The target, a single-stranded DNA-binding protein from Chloroflexota: MAVNKFYGIGNLGKDPEIKFLEGGNSVCKFSIAITEKWTKDGEKQERTEWVNIEAWGKLAELAAEYLKKGSKCFVEGKLKTDKYQKEGQDHYMTKVVAHTIQFLDKKEGGQGQESPGGLAPADDCPF

The starting design, a 93-residue minibinder: SMKEQLRNLKQFVRQNIRKFIRGQRRLIRAYRRNGGSPEDLAKIRIYAEWALRKLAFMRRQLRKIAGDADDPDARVIARLLRRAERFFKRFLQ

Structure prediction before any mutation:
Amino acid sequence: MAVNKFYGIGNLGKDPEIKFLEGGNSVCKFSIAITEKWTKDGEKQERTEWVNIEAWGKLAELAAEYLKKGSKCFVEGKLKTDKYQKEGQDHYMTKVVAHTIQFLDKKEGGQGQESPGGLAPADDCPF
Amino acid sequence: SMKEQLRNLKQFVRQNIRKFIRGQRRLIRAYRRNGGSPEDLAKIRIYAEWALRKLAFMRRQLRKIAGDADDPDARVIARLLRRAERFFKRFLQ
């Protein structure tokens, strides 16, 4: 039995990047900064973990539409490590393949809730 | 590359527009079958608004990828989006 789950809240470091693929699918890539703060011996401490996120299909479209540099979001998904060869050596890159993304930005001058698209997947095909 | 992205965006746009038009026509057929009910008319309008939002997203992606470049695929995408936008706007009158 295996469990592979990721949950994180963080802010985007730059605008997400969407790519349109053959066959009509899409992939959107971005990174989030997860910052922890605490006090040690009266001094403020801070640690930031950068997490690479990959979204596919409709989720990719929503991410590209509603997220921007600095946007705050919640991500739920699975860890995936890609292996590739470079100069005859194995290299690894770990990312999160997102299953759920929730938009957590506060909306200015709006409905008084989270920023546009604060519910994912909020814009599914009606009917 | 820009050219590859535009080619892929063109395919994405064509496939989605086809799906959107099919869905709209299905709602129109139901409206006619049911004698023109106000509920079915509302569904037609809501669907058209949703489709127009999706077309706007695609237009933003076209602008982001192509900018001011004169590219054959960018021109096709723009034409496809214009025709689809005109089609769906008719249902918002």

The binder's first two helices meet two parts of the target. One is a folded patch, where a strand carrying target Phe20 lies near a helix carrying target Glu61, Ala64 and Glu65. The other is the target's tail, where acidic Asp123 and Asp124 lead into nonpolar Cys125, Pro126 and Phe127.

Every structure and outcome here is a computer prediction, with nothing measured at the bench. Each round mutates the working design, meaning the best binder so far.

## Round 1

Binder Phe57 rests against target Phe20, Glu61, Ala64 and Glu65, while binder Lys64 has no regular partner. With glutamates so close, how do F57R and K64M fare?

They come out far behind in the prediction, with no reliable placement on the target. Arginine could pair with a glutamate, but perhaps that cannot replace the ring's packing.

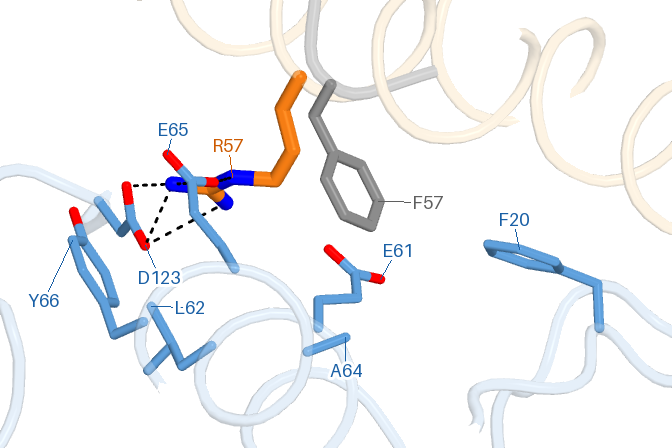
F57R, with the old side chain gray, the new one orange, and target residues, including Phe20, Glu61 and Glu65, blue. Each close-up shows one of several predicted models, with close polar atoms joined by dashes; the discussion ignores those that don't recur across predictions.

## Round 2

Binder Leu9 and Phe12 both touch target Phe20, and the latter also meets target Glu61. What happens with L9R and F12Y?

The prediction puts this variant far behind and leaves its position uncertain. A charge and a hydroxyl are both costly to bury, so either may disturb the nonpolar cluster around target Phe20.

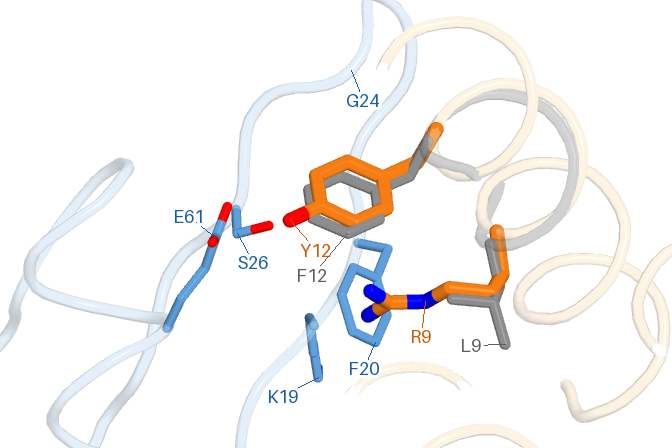
F12Y and L9R near target Lys19, Phe20 and Glu61.

## Round 3

Suppose F12L keeps that neighbor of target Phe20 nonpolar, while K43Y replaces a binder lysine lying against target Phe127. Which way does the design move?

It falls far behind, and no dependable pose emerges. Leucine may lack the broad face needed at position 12, although the new tyrosine could also be responsible.

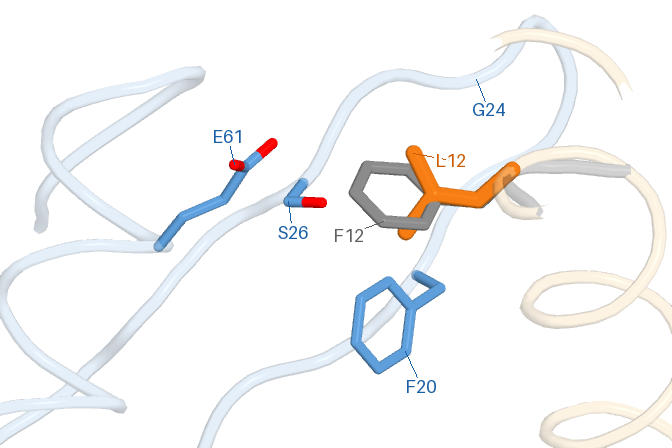
F12L with target Phe20, Gly24 and Glu61.

## Round 4

Binder Gln5 hydrogen-bonds to the backbone of target Phe20, a residue that binder Phe57 also touches. What do Q5I and F57L do?

Together they come out behind, with a placement too uncertain to read. Isoleucine's side chain cannot hydrogen-bond, and leucine offers less surface than phenylalanine, so each is a plausible cost.

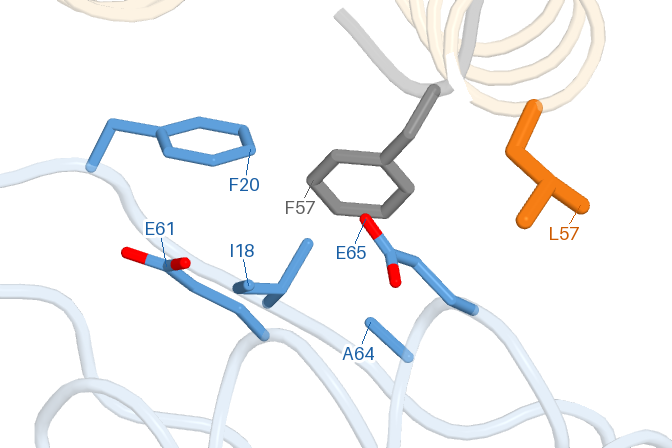
F57L with target Phe20, Ala64 and Glu65.

## Round 5

F57I puts a branched side chain where the ring meets the target helix, and K64R keeps the charge at a position with no lasting contact. Do such conservative mutations matter?

They leave the design far behind, without a trustworthy pose. Isoleucine branches next to the backbone and may fit poorly where a flat ring sat.

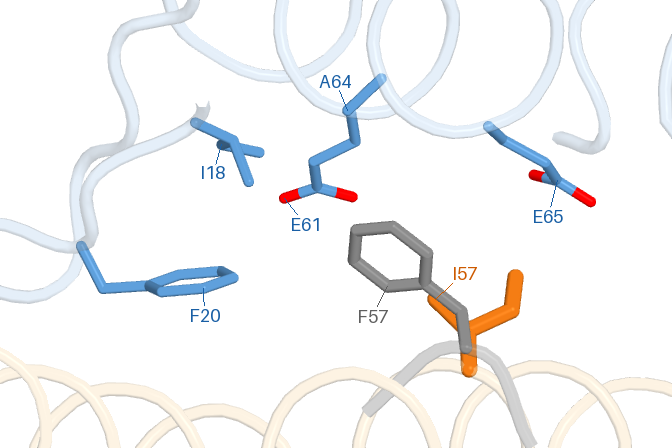
F57I beside target Phe20, Glu61 and Ala64.

## Round 6

Binder Asn8 touches target Phe20 and Leu21, hydrogen-bonding to the former's backbone. What if N8D makes it acidic while F57Y adds a hydroxyl to the ring beside target Ala64?

This pair lands far behind in the prediction, its docking unresolved. Aspartate loses the amide's hydrogen-bond donor and brings negative charge toward an acidic target. The hydroxyl may also lack room.

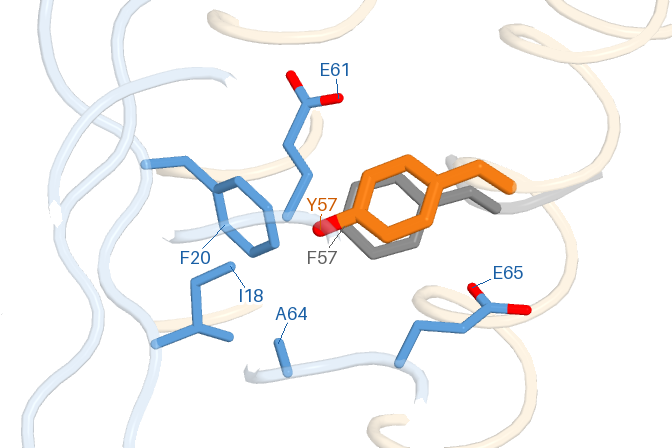
F57Y among target Phe20, Ala64 and Glu65.

## Round 7

Binder Lys54 forms a salt bridge with target Asp123, whereas binder Lys64 holds nothing steadily. How does the design respond to K54L and K64E?

It comes out far behind and cannot be placed with confidence. Leucine cannot make that bridge, and both mutations reduce the positive charge that probably attracts the acidic site.

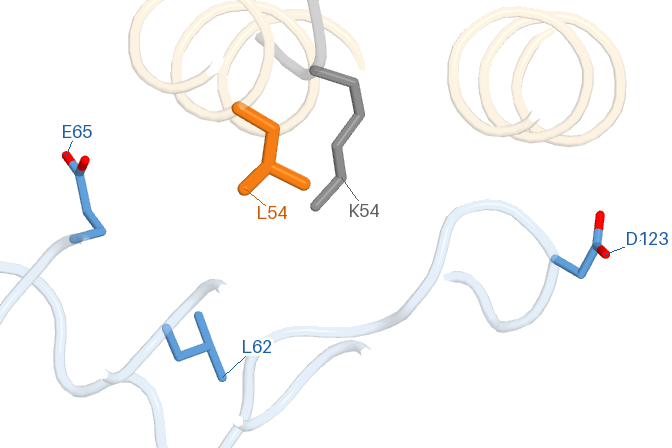
K54L with target Leu62, Glu65 and Asp123.

## Round 8

Binder Gln15 only grazes target Gly23 and Gly24. What follows when Q15S shortens it and F57K replaces the ring beside the target's glutamates with lysine?

The variant finishes far behind, with no clear binding arrangement. As with arginine, positive charge seems a poor substitute for the ring, though serine's share is unknown.

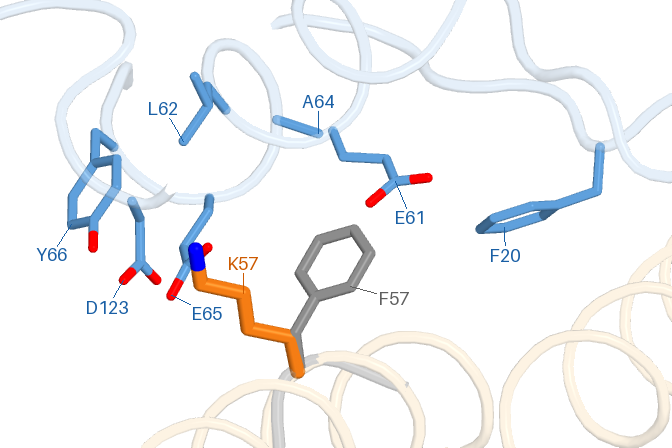
F57K near target Phe20, Glu61 and Glu65.

## Round 9

Now Q15F adds a ring near target Gly23, while F57V removes the one against target Ala64. How does that trade work out?

The prediction places it far behind and offers no firm contacts. Valine is probably too short to span target Phe20 and the neighboring helix, and a ring elsewhere apparently does not compensate.

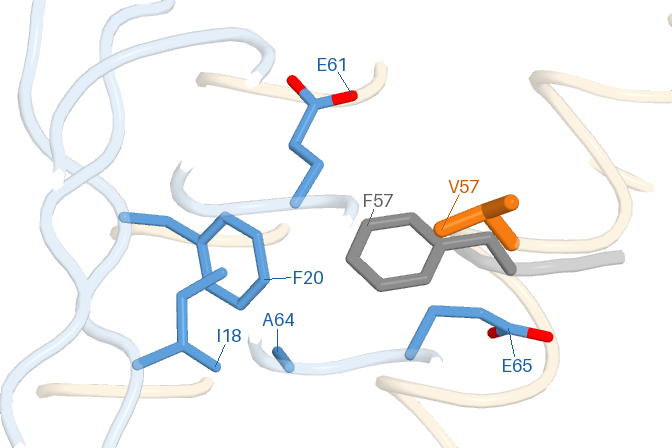
F57V with target Phe20, Glu61 and Ala64.

## Round 10

Binder Phe12 and Gln61 both lean on target Phe20. What should we expect from F12R with Q61Y?

They come out behind, so the starting sequence remains the working design. The pose is too doubtful to explain why the loss is smaller than in the earlier rounds that changed binder Phe12.

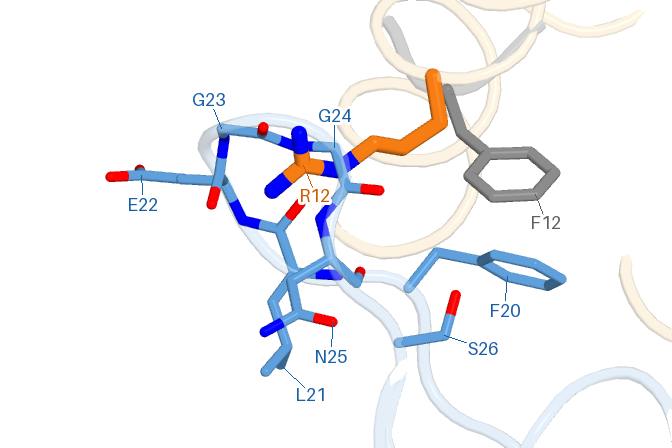
F12R alongside target Phe20, Glu22 and Gly23.

## Round 11

Binder Trp50 lies along target Asp123 through Pro126, hydrogen-bonding to the aspartates' backbone, and binder Arg26 brushes target Phe127. Where do R26K and W50V take us?

They come out ahead in the prediction, and both enter the working design. Binder Lys26 makes no lasting contact. Target Phe127 leaves binder Leu27, Lys43 and Ile46 to settle against binder Phe20, Tyr47, Val50 and Lys54. The smaller valine may open a nonpolar seat for that terminal ring, offsetting the lost hydrogen bonds.

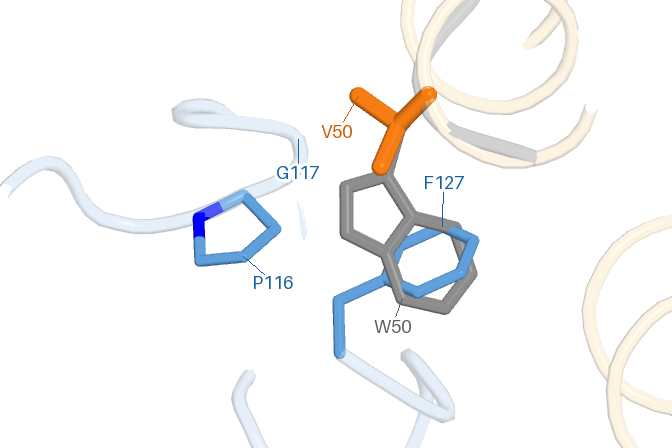
W50V with target Pro116, Gly117 and Phe127.

## Round 12

The binder's own Phe20 now touches target Phe127, while binder Gln5 meets target Lys19 and bonds to the backbone of target Phe20. What comes of Q5E and F20L?

The variant falls behind. Binder Glu5 only skims target Lys19 despite their opposite charges, and binder Leu20 loses hold of the tail. Giving up the backbone bond, the ring contact, or both probably explains the decline.

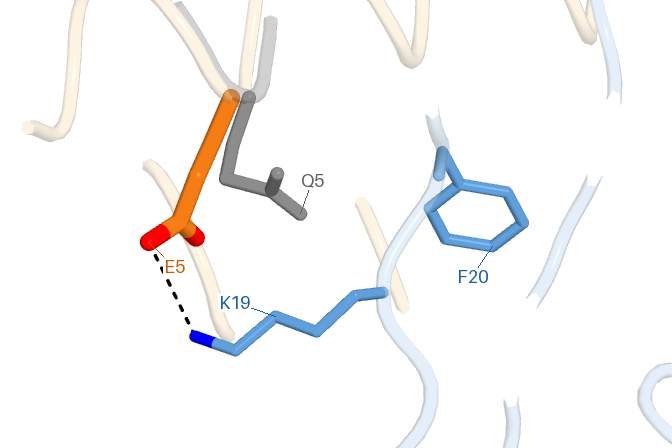
Q5E next to target Lys19 and Phe20.

## Round 13

Binder Gln11 hydrogen-bonds to the backbone of target Gly23, and binder Asn16 just reaches target Glu61. Do Q11R and N16G help or hurt?

They come out behind in the prediction. The binder shifts, its Arg11 merely grazing target Leu21 and Glu22 and its Gly16 holding nothing. The lost hydrogen bond may matter, as may glycine's tendency to loosen a helix.

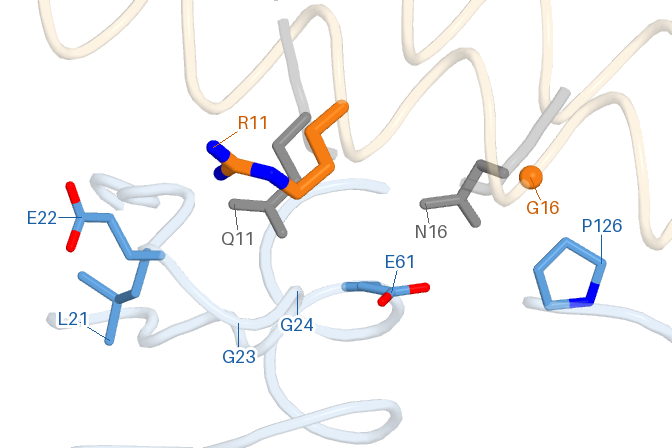
Q11R and N16G with target Glu22, Gly23 and Glu61.

## Round 14

Neither the binder's own Gly23 nor its Lys43 currently keeps contact with the target. What is the effect of adding nonpolar surface through G23F and K43L?

The prediction comes out about level, and the working design stays as it is. Binder Phe23 lies against target Ala122, Asp124, Cys125 and Pro126, while binder Leu43 finds no partner. The contacts do not explain why this extra packing brings no gain.

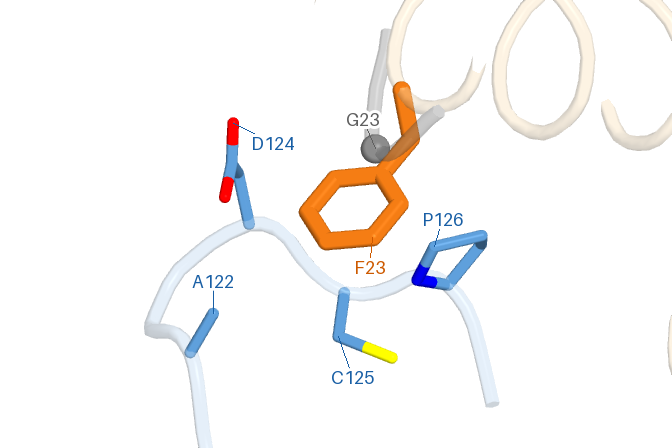
G23F with target Ala122, Asp124, Cys125 and Pro126.

## Round 15

Binder Ala51 touches target Phe127, and binder Arg53 makes a salt bridge to target Glu65 and a hydrogen bond to target Tyr66. How about A51D with R53K?

This design drops far behind and adopts a different pose. Binder Asp51 has no stable contact, and binder Lys53 scarcely reaches target Glu65. An acid likely spoils the terminal ring's nonpolar seat, and lysine cannot reproduce arginine's spread of hydrogen-bond donors.

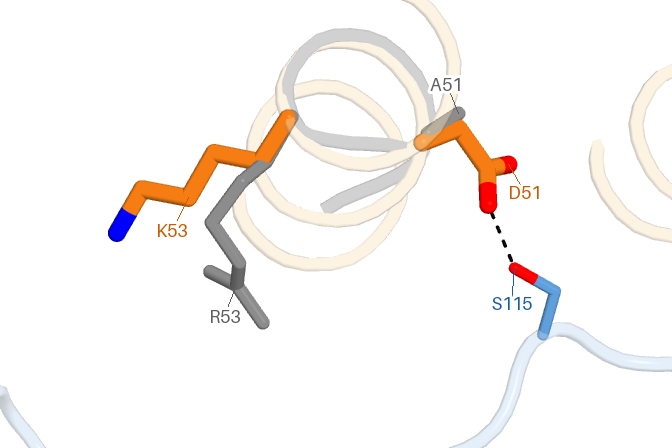
R53K and A51D with target Ser115.

## Round 16

F20Y adds a hydroxyl to a binder ring touching target Phe127, and A42E replaces an alanine with no regular target partner. Does anything change?

The pair comes out ahead, and both mutations are carried forward. Binder Tyr20 keeps the ring contact and binder Glu42 stays unengaged, so the contacts leave this gain unexplained.

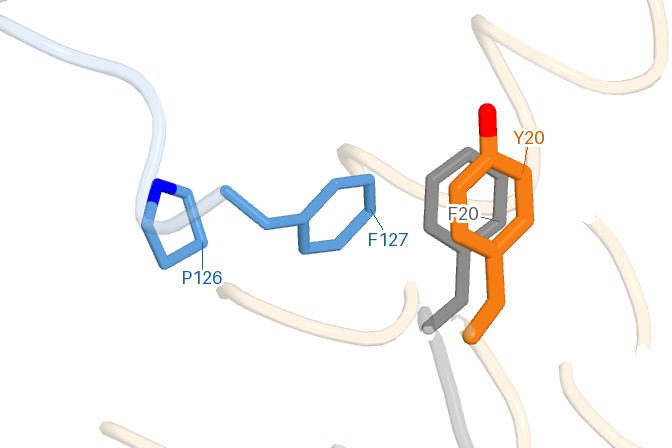
F20Y beside target Pro126 and Phe127.

## Round 17

Binder Asn8 still bonds to the backbone of target Phe20, and binder Val50 now touches target Pro126 and Phe127. What happens when N8F arrives with V50W, restoring the original tryptophan?

The prediction puts this variant ahead, making it the working design. Binder Phe8 gives up the hydrogen bond but covers target Phe20, Leu21 and Glu22. Binder Trp50 hydrogen-bonds to the backbone and side chain of target Asp124 and lies along target Cys125 and Pro126. Binder Lys54 gains a salt bridge to that aspartate, while target Phe127 moves from binder Tyr20 and Lys54 back to binder Lys43 and Ile46.

Removing and restoring tryptophan have thus both accompanied gains. The tail may have two workable arrangements, and this improvement could come from either mutation.

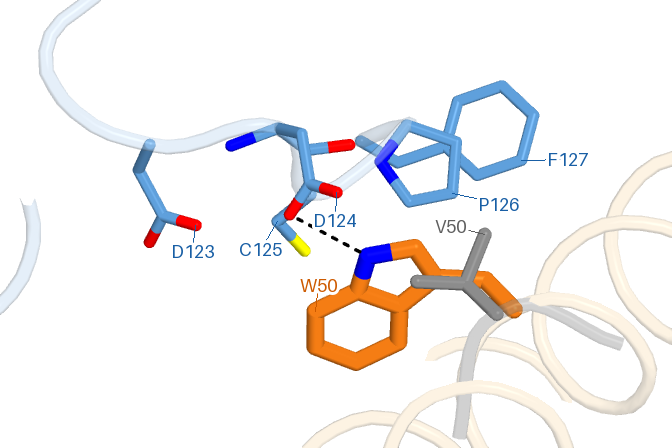
V50W with target Asp124, Cys125, Pro126 and Phe127.

## Round 18

Binder Gln5 and Gln11 hydrogen-bond to the target backbone at Phe20 and Gly23, respectively. How do another ring and an acid, Q5Y and Q11E, fare here?

They come out far behind and are dropped. Binder Tyr5 hardly meets target Lys19, binder Glu11 disengages, and binder Gln15 also loses its bond to target Gly23. Glutamine's amide can donate to a backbone carbonyl whereas glutamate cannot, which may account for part of the loss.

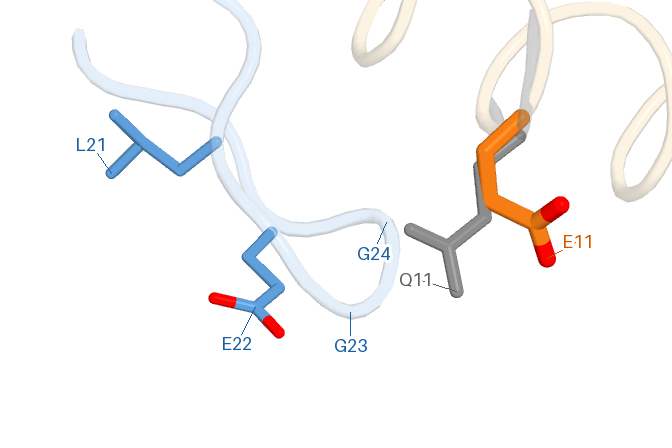
Q11E near target Leu21, Glu22 and Gly23.

## What the target wants

The best design comes from round 17 and stands far ahead of the start in the prediction, with a confidently modelled interface. It carries N8F, F20Y, R26K and A42E, with position 50 back at tryptophan.

Its sequence: SMKEQLRFLKQFVRQNIRKYIRGQRKLIRAYRRNGGSPEDLEKIRIYAEWALRKLAFMRRQLRKIAGDADDPDARVIARLLRRAERFFKRFLQ

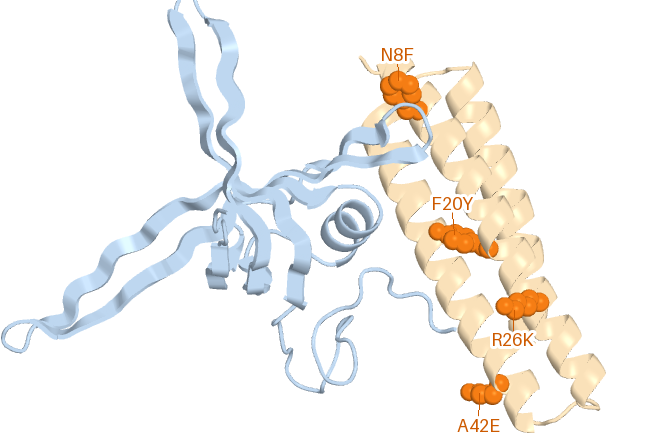
The final complex, with the target pale blue, the binder pale orange, and side chains that differ from the start as orange spheres.

At the folded patch, the predictions favor surrounding target Phe20 with mostly nonpolar side chains, here binder Phe8, Leu9, Phe12, Gln61 and Ile65, while binder Phe57 covers target Ala64 and Glu65. Phenylalanine looks preferable at binder positions 12 and 57, since every variant replacing either falls behind. Beside this cluster, binder Gln5, Gln11 and Gln15 supply neutral amides suited to the target's backbone.

At the tail, the predictions favor nonpolar surface for target Cys125 through Phe127, provided by binder Lys43, Ile46, Tyr47 and Trp50, with valine a workable alternative at position 50. A positive side chain suits binder position 54, within reach of target Glu65 and Asp124.

They disfavor acids at binder positions 5, 8, 11 and 51, charges in the nonpolar cluster, and glycine at helical position 16. Because the mutations all come in pairs, each of these preferences remains an inference about predicted binding.